The binder, a nanobody, covers a patch of an antibiotic biosynthesis monooxygenase from Bacillales. This surface includes helical residues, a loop and the start of a strand near the target's C-terminus.

Target sequence: MHIIHAHIHVKEEKRDAFLEEVKPLITGSQAEEGNITYRLYEDTEAPNQFVMLEEWVDQKAIDIHNETEHFKNFGKKAKDYFKQAPEVKVFAVTEQ

Starting nanobody: EVQLVESGGGLVQAGGSLRLSCVASGITLSKRPLAWYRQPPGNERDWVATIIHTWELYADSVKGRFTVSRDNAKNTLYLQMNSLEPEDTATYYCWDDRNKIWGQGTLVTVSS

Every structure and outcome here is a computed prediction, and no binding has been measured. Numbering is sequential along each chain and follows no antibody scheme. Mutations always refer to the binder. Each variant is built on the running best and compared with it, beginning with the starting nanobody, which has no reliable pose on the target.

## Variant 1: H53Y+W55T

Both mutations fall in CDR2, where neither H53 nor W55 has contacts that can be assigned yet. The pair comes out behind in the prediction. The pose remains uncertain, so contacts offer no explanation, and neither mutation can be singled out.

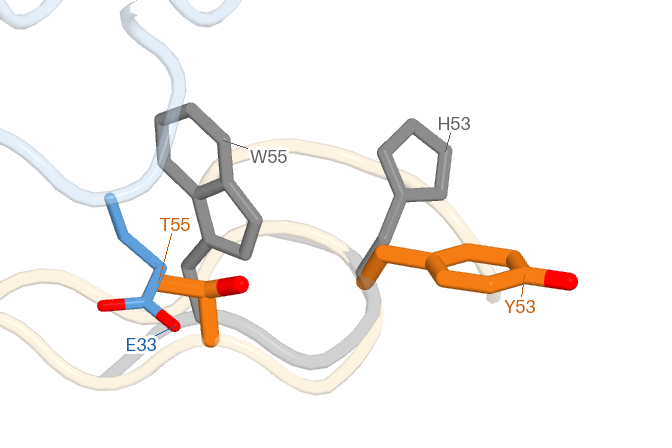
H53Y+W55T near target E33, with the old binder laid onto the new pose, old side chains in gray, new ones in orange and target residues in blue. These views use one predicted model apiece and draw its polar contacts as dashes; only those that persist from model to model count as bonds in the text.

## Variant 2: T54S

T54, also in CDR2 and without assignable contacts, gives up a methyl group but keeps its hydroxyl. This is computed to be favorable, and the variant becomes the running best. A credible pose emerges, with S54 grazing target F71 and K72. Such light contact explains little, though the smaller residue may let the loop settle.

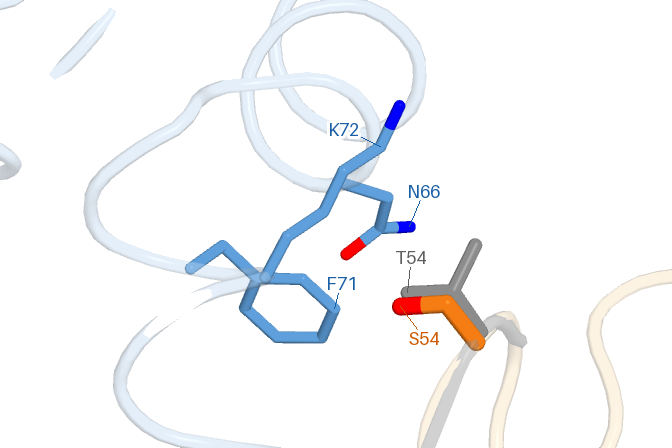
T54S with target N66, F71 and K72.

## Variant 3: E56L

E56 in CDR2 only brushes target K79. With leucine there, the design comes out far behind in the prediction. The pose becomes unreliable, a surprising cost for so slight a contact. Glutamate may supply a useful attraction to the lysine, or simply suit an exposed position better.

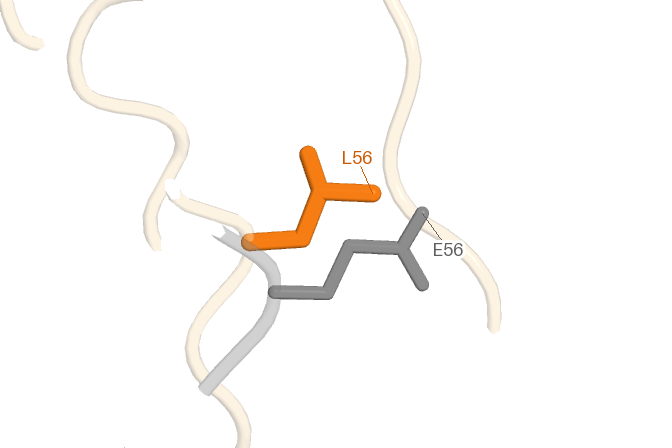
E56L, with no target residue close enough to be drawn.

## Variant 4: I52D+L57Q

In CDR2, I52 rests on target P86, while L57 lies against target A78, K79, F82 and P86. Making both polar is computed to be strongly unfavorable. No dependable pose survives, probably because polar groups are costly to bury against largely nonpolar partners, though the cost cannot be divided between the mutations.

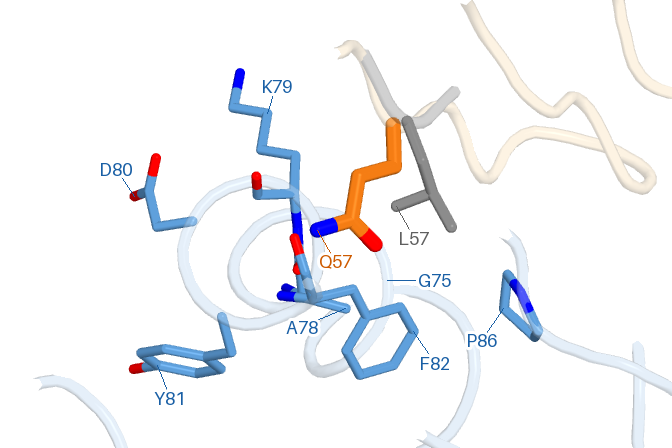
L57Q, laid onto the earlier design's pose, with target G75, A78, K79, D80, Y81, F82 and P86.

## Variant 5: K31G

K31 in CDR1 forms a salt bridge with target D63, and glycine removes its side chain. The prediction puts this variant behind, with an uncertain pose. The charge pair probably helps position the binder, although glycine may also loosen the loop.

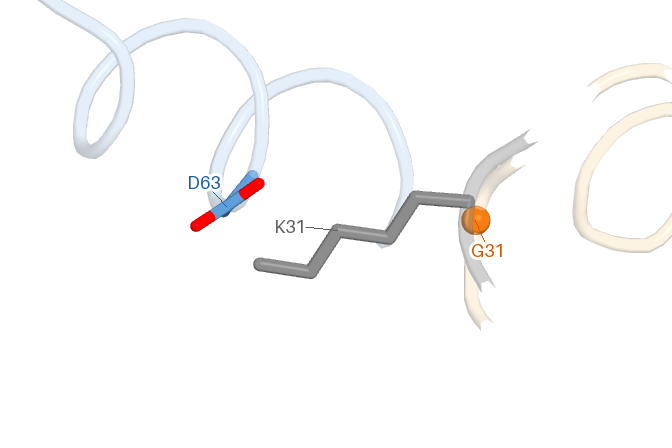
K31G with target D63.

## Variant 6: D97N

D97 in CDR3 lies against target E87 and hydrogen bonds to the backbone of target V88. Its amide counterpart comes out level in the prediction and is not carried forward. N97 keeps both interactions, suggesting that the negative charge is dispensable.

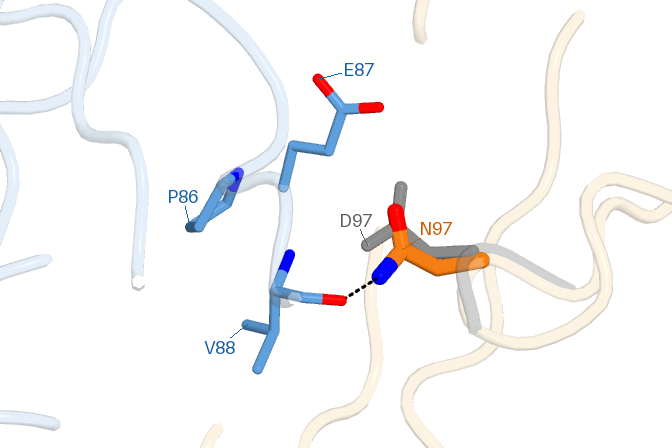
D97N with target P86, E87 and V88.

## Variant 7: W55D

In the running best, W55 contacts target F71, F74, G75 and F82 and hydrogen bonds to the F71 backbone. Aspartate in its place is computed to be highly unfavorable. The binder can no longer be placed reliably, plausibly because a small, charged group cannot cover this aromatic patch.

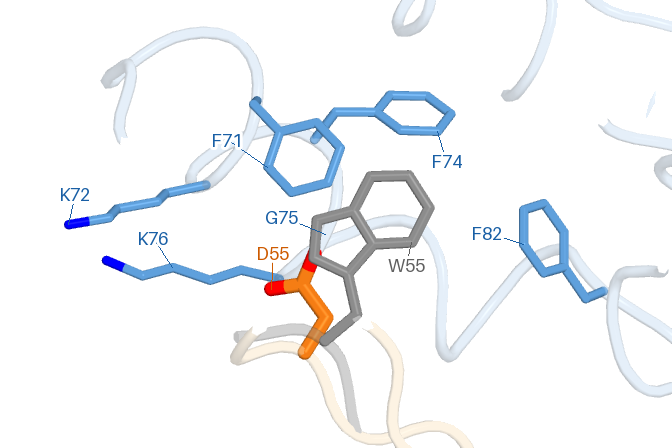
W55D, laid onto the earlier design's pose, with target F71, K72, F74, G75, K76 and F82.

## Variant 8: W55M

Methionine offers a flexible, nonpolar substitute for the same tryptophan on the target's phenylalanines. It falls far behind in the prediction, leaving the pose in doubt. Hydrophobicity alone seems insufficient, as methionine lacks both the broad ring and its hydrogen bond donor.

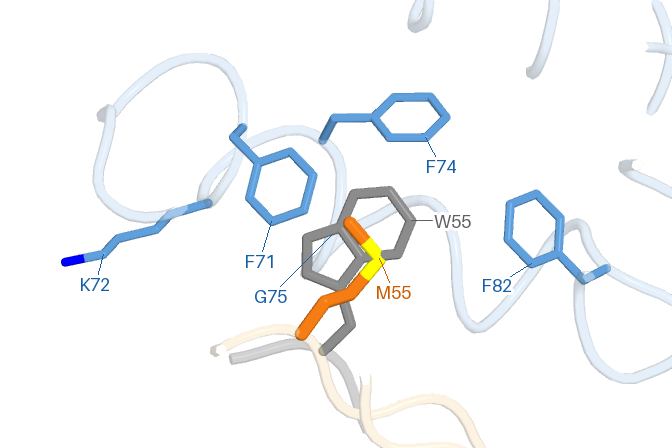
W55M with target F71, K72, F74, G75 and F82.

## Variant 9: L57N

L57, nestled against target A78, K79, F82 and P86, now changes on its own. Asparagine is computed to be very unfavorable, and the pose dissolves into uncertainty. Since the residues are similar in size, polarity is the likely problem, consistent with variant 4.

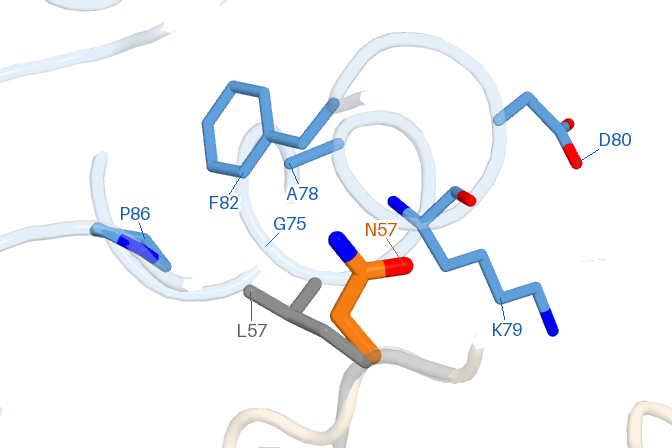
L57N, laid onto the earlier design's pose, with target G75, A78, K79, D80, F82 and P86.

## Variant 10: Y58F+R98Y

Y58 in CDR2 has no persistent target contact, while R98 in CDR3 leans on target V90. Changing both leaves the prediction essentially unchanged, so the running best stays. F58 skims target K79, and Y98 has no lasting partner. Both positions may be peripheral, or their effects may cancel.

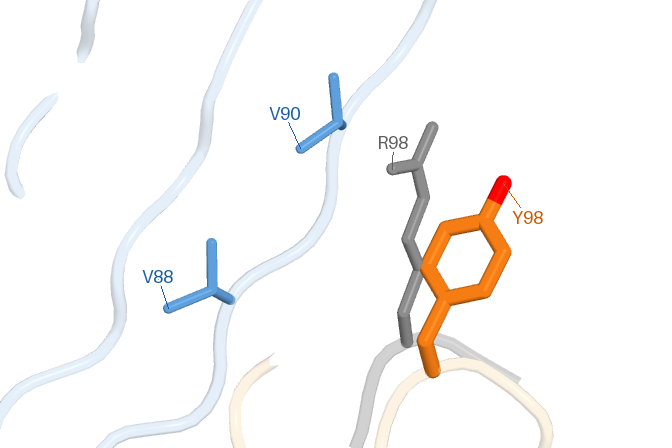
R98Y with target V88 and V90.

## Variant 11: P33L+Y58G

P33 in CDR1 sits against target V88, and Y58 again has no regular partner. This pair comes out ahead in the prediction and becomes the running best. L33 reaches both P86 and V88 on the target, binder I52 lets go of P86, and G58 makes no steady contact. Leucine's wider nonpolar coverage is a plausible reason, but an indirect contribution from glycine cannot be excluded.

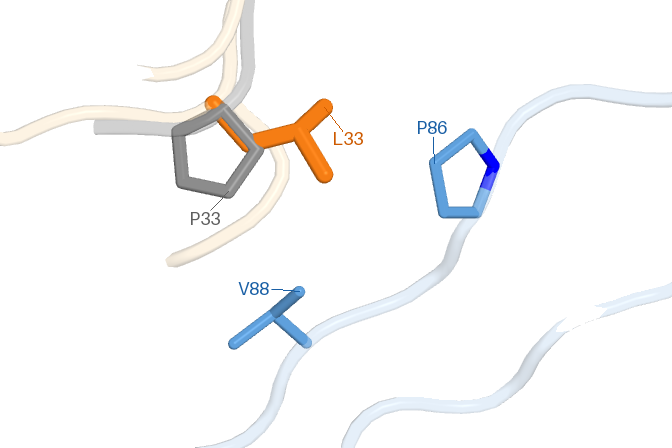
P33L with target P86 and V88.

## Variant 12: L33R+D97E

L33 covers target P86 and V88, and D97 hydrogen bonds to the V88 backbone. Together, arginine and glutamate are computed to be unfavorable. R33 retains only V88, while E97 keeps the hydrogen bond and contacts target E87. Binder I52 regains target P86, but binder K31 loses its salt bridge to target D63. Charge on a nonpolar patch, or that broken bridge, could account for the decline, though neither mutation is isolated.

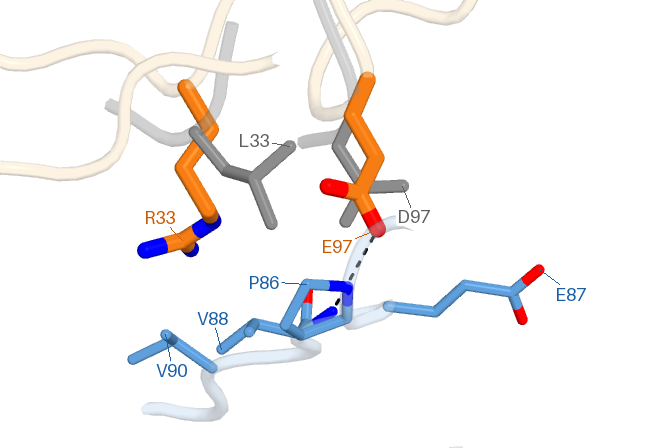
L33R+D97E with target P86, E87, V88 and V90.

## Variant 13: I52Y

In the running best, I52 makes only glancing contact with target V88. Tyrosine comes out far ahead in the prediction and is carried forward. Y52 presses against both F71 and V88 on the target, although binder W55 loses contact with target F82. The larger ring likely fills space that isoleucine leaves open between helix and strand.

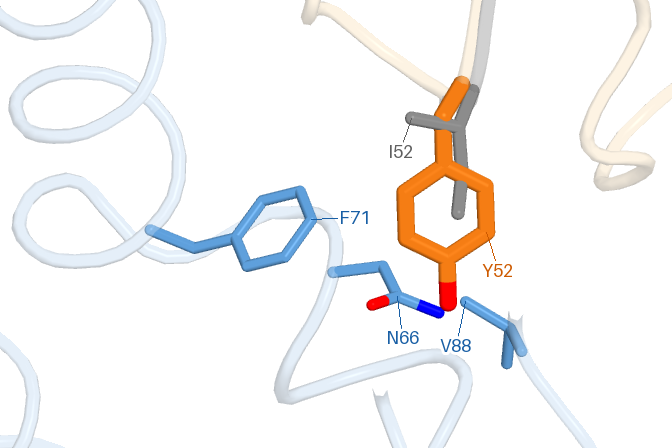
I52Y with target N66, F71 and V88.

## Variant 14: W55S

W55 now lies on target F71, F74 and G75, still hydrogen bonded to the F71 backbone. The switch to serine is computed to be strongly unfavorable, and no trustworthy pose remains. Even with Y52 present, the binder appears to depend on the large indole ring.

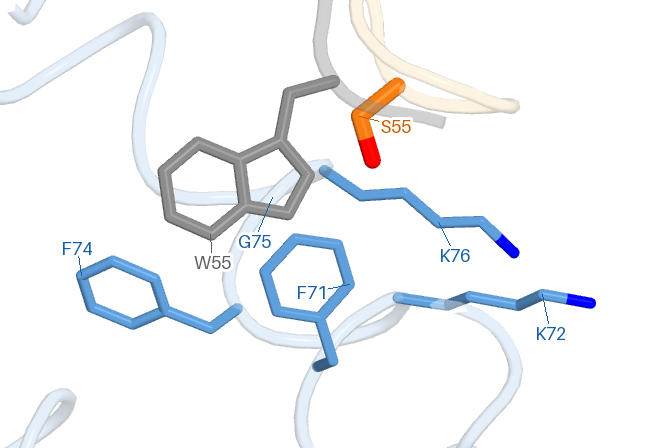
W55S with target F71, K72, F74, G75 and K76.

## Variant 15: H53Y

H53 hydrogen bonds to target N66 and rests against N66 and F71. Tyrosine is computed to be about neutral and is not kept. Y53 reproduces these interactions, so either polar aromatic residue seems to fit. This hints that W55T was the liability in variant 1, although the background differs.

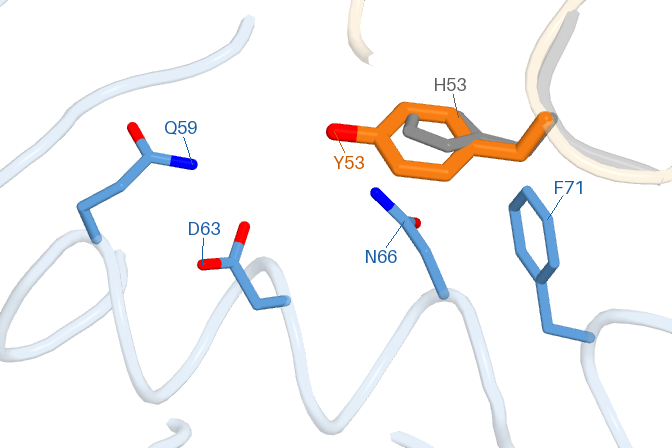
H53Y with target Q59, D63, N66 and F71.

## Variant 16: L33F

L33, on target P86 and V88, is exchanged for a larger hydrophobic residue. The result comes out behind in the prediction, even though F33 keeps both partners and adds target A85. The contacts do not explain the drop, but a rigid ring may fit less comfortably than leucine.

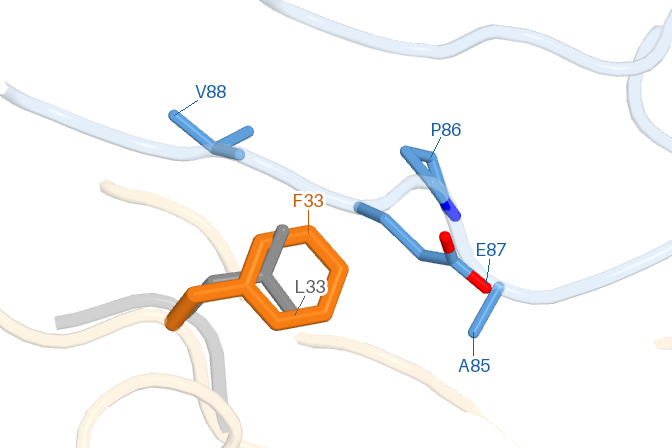
L33F with target A85, P86, E87 and V88.

## Variant 17: S54H+D97L

S54 lightly touches target F71 and K72, while D97 holds the backbone of target V88. The double mutation is computed to be highly unfavorable. H54 hydrogen bonds to target E67 and contacts E67 and K72, and L97 meets target E87 but loses the backbone bond. Binder W55 and L57 also pick up target F82 and A78, respectively. The missing bond or added bulk at binder position 54 may outweigh these gains, but the two cannot be separated.

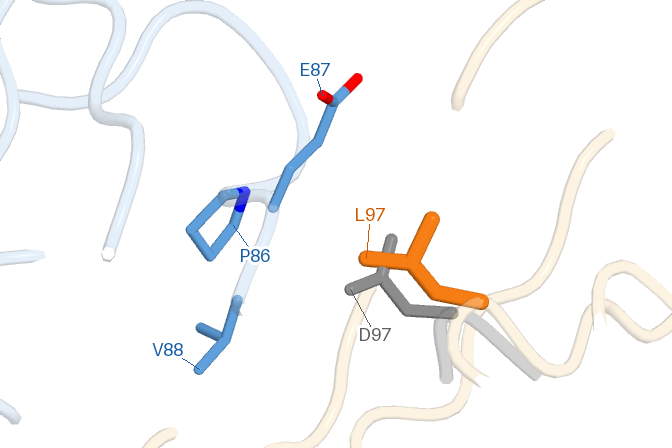
D97L with target P86, E87 and V88.

## Variant 18: L57M

L57 sits against target K79, F82 and P86, and methionine preserves its nonpolar character. The prediction places this variant behind. M57 keeps F82 and P86 but loses K79, while binder W55 regains F82. Leucine's branched shape probably matches this site better.

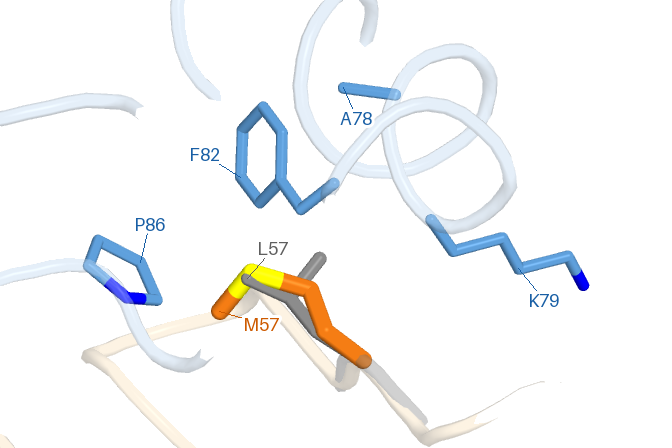
L57M with target A78, K79, F82 and P86.

## What this target wants

The overall best is variant 13, which carries P33L+I52Y+T54S+Y58G. It comes out far ahead of the start in the prediction, with a confidently modelled interface.

Final nanobody: EVQLVESGGGLVQAGGSLRLSCVASGITLSKRLLAWYRQPPGNERDWVATIYHSWELGADSVKGRFTVSRDNAKNTLYLQMNSLEPEDTATYYCWDDRNKIWGQGTLVTVSS

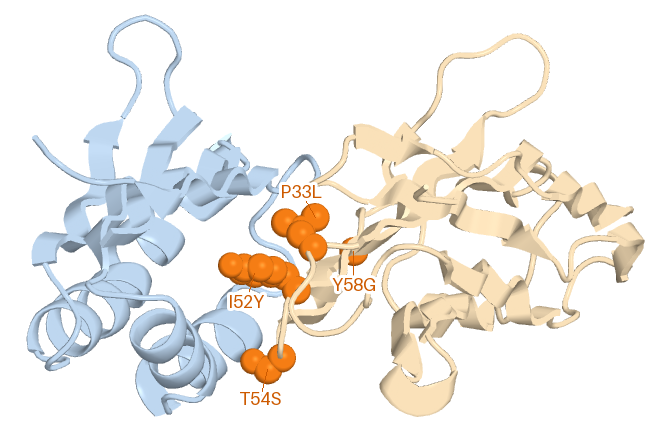
The whole final complex, with the target in pale blue, the binder in pale orange and side chains that differ from the start as orange spheres.

The predictions favor a closely fitted hydrophobic center. Binder W55 covers target F71, F74 and G75 and bonds to the F71 backbone, and Y52 spans target F71 and V88. Leucine suits binder position 57, against target K79, F82 and P86, and position 33, against P86 and V88.

Around that center, they favor binder K31 opposite target D63, histidine or tyrosine at 53 to bond with target N66, and aspartate or asparagine at 97 for the target V88 backbone. Serine at binder position 54 and glutamate at 56 are also preferred, despite their light contacts.

Other modelled contacts remain untested by mutation. Binder T50 touches target P86, and framework W47 lies along target F82 through A85. Framework K63 and D60 form salt bridges with target D80 and K11, respectively, although D60 also sits near the like charge of target E13.

The predictions argue against replacing W55, putting polar residues at binder position 57, stripping the charge from 31 or 56, and assuming that a bulkier side chain with more contacts will fit better.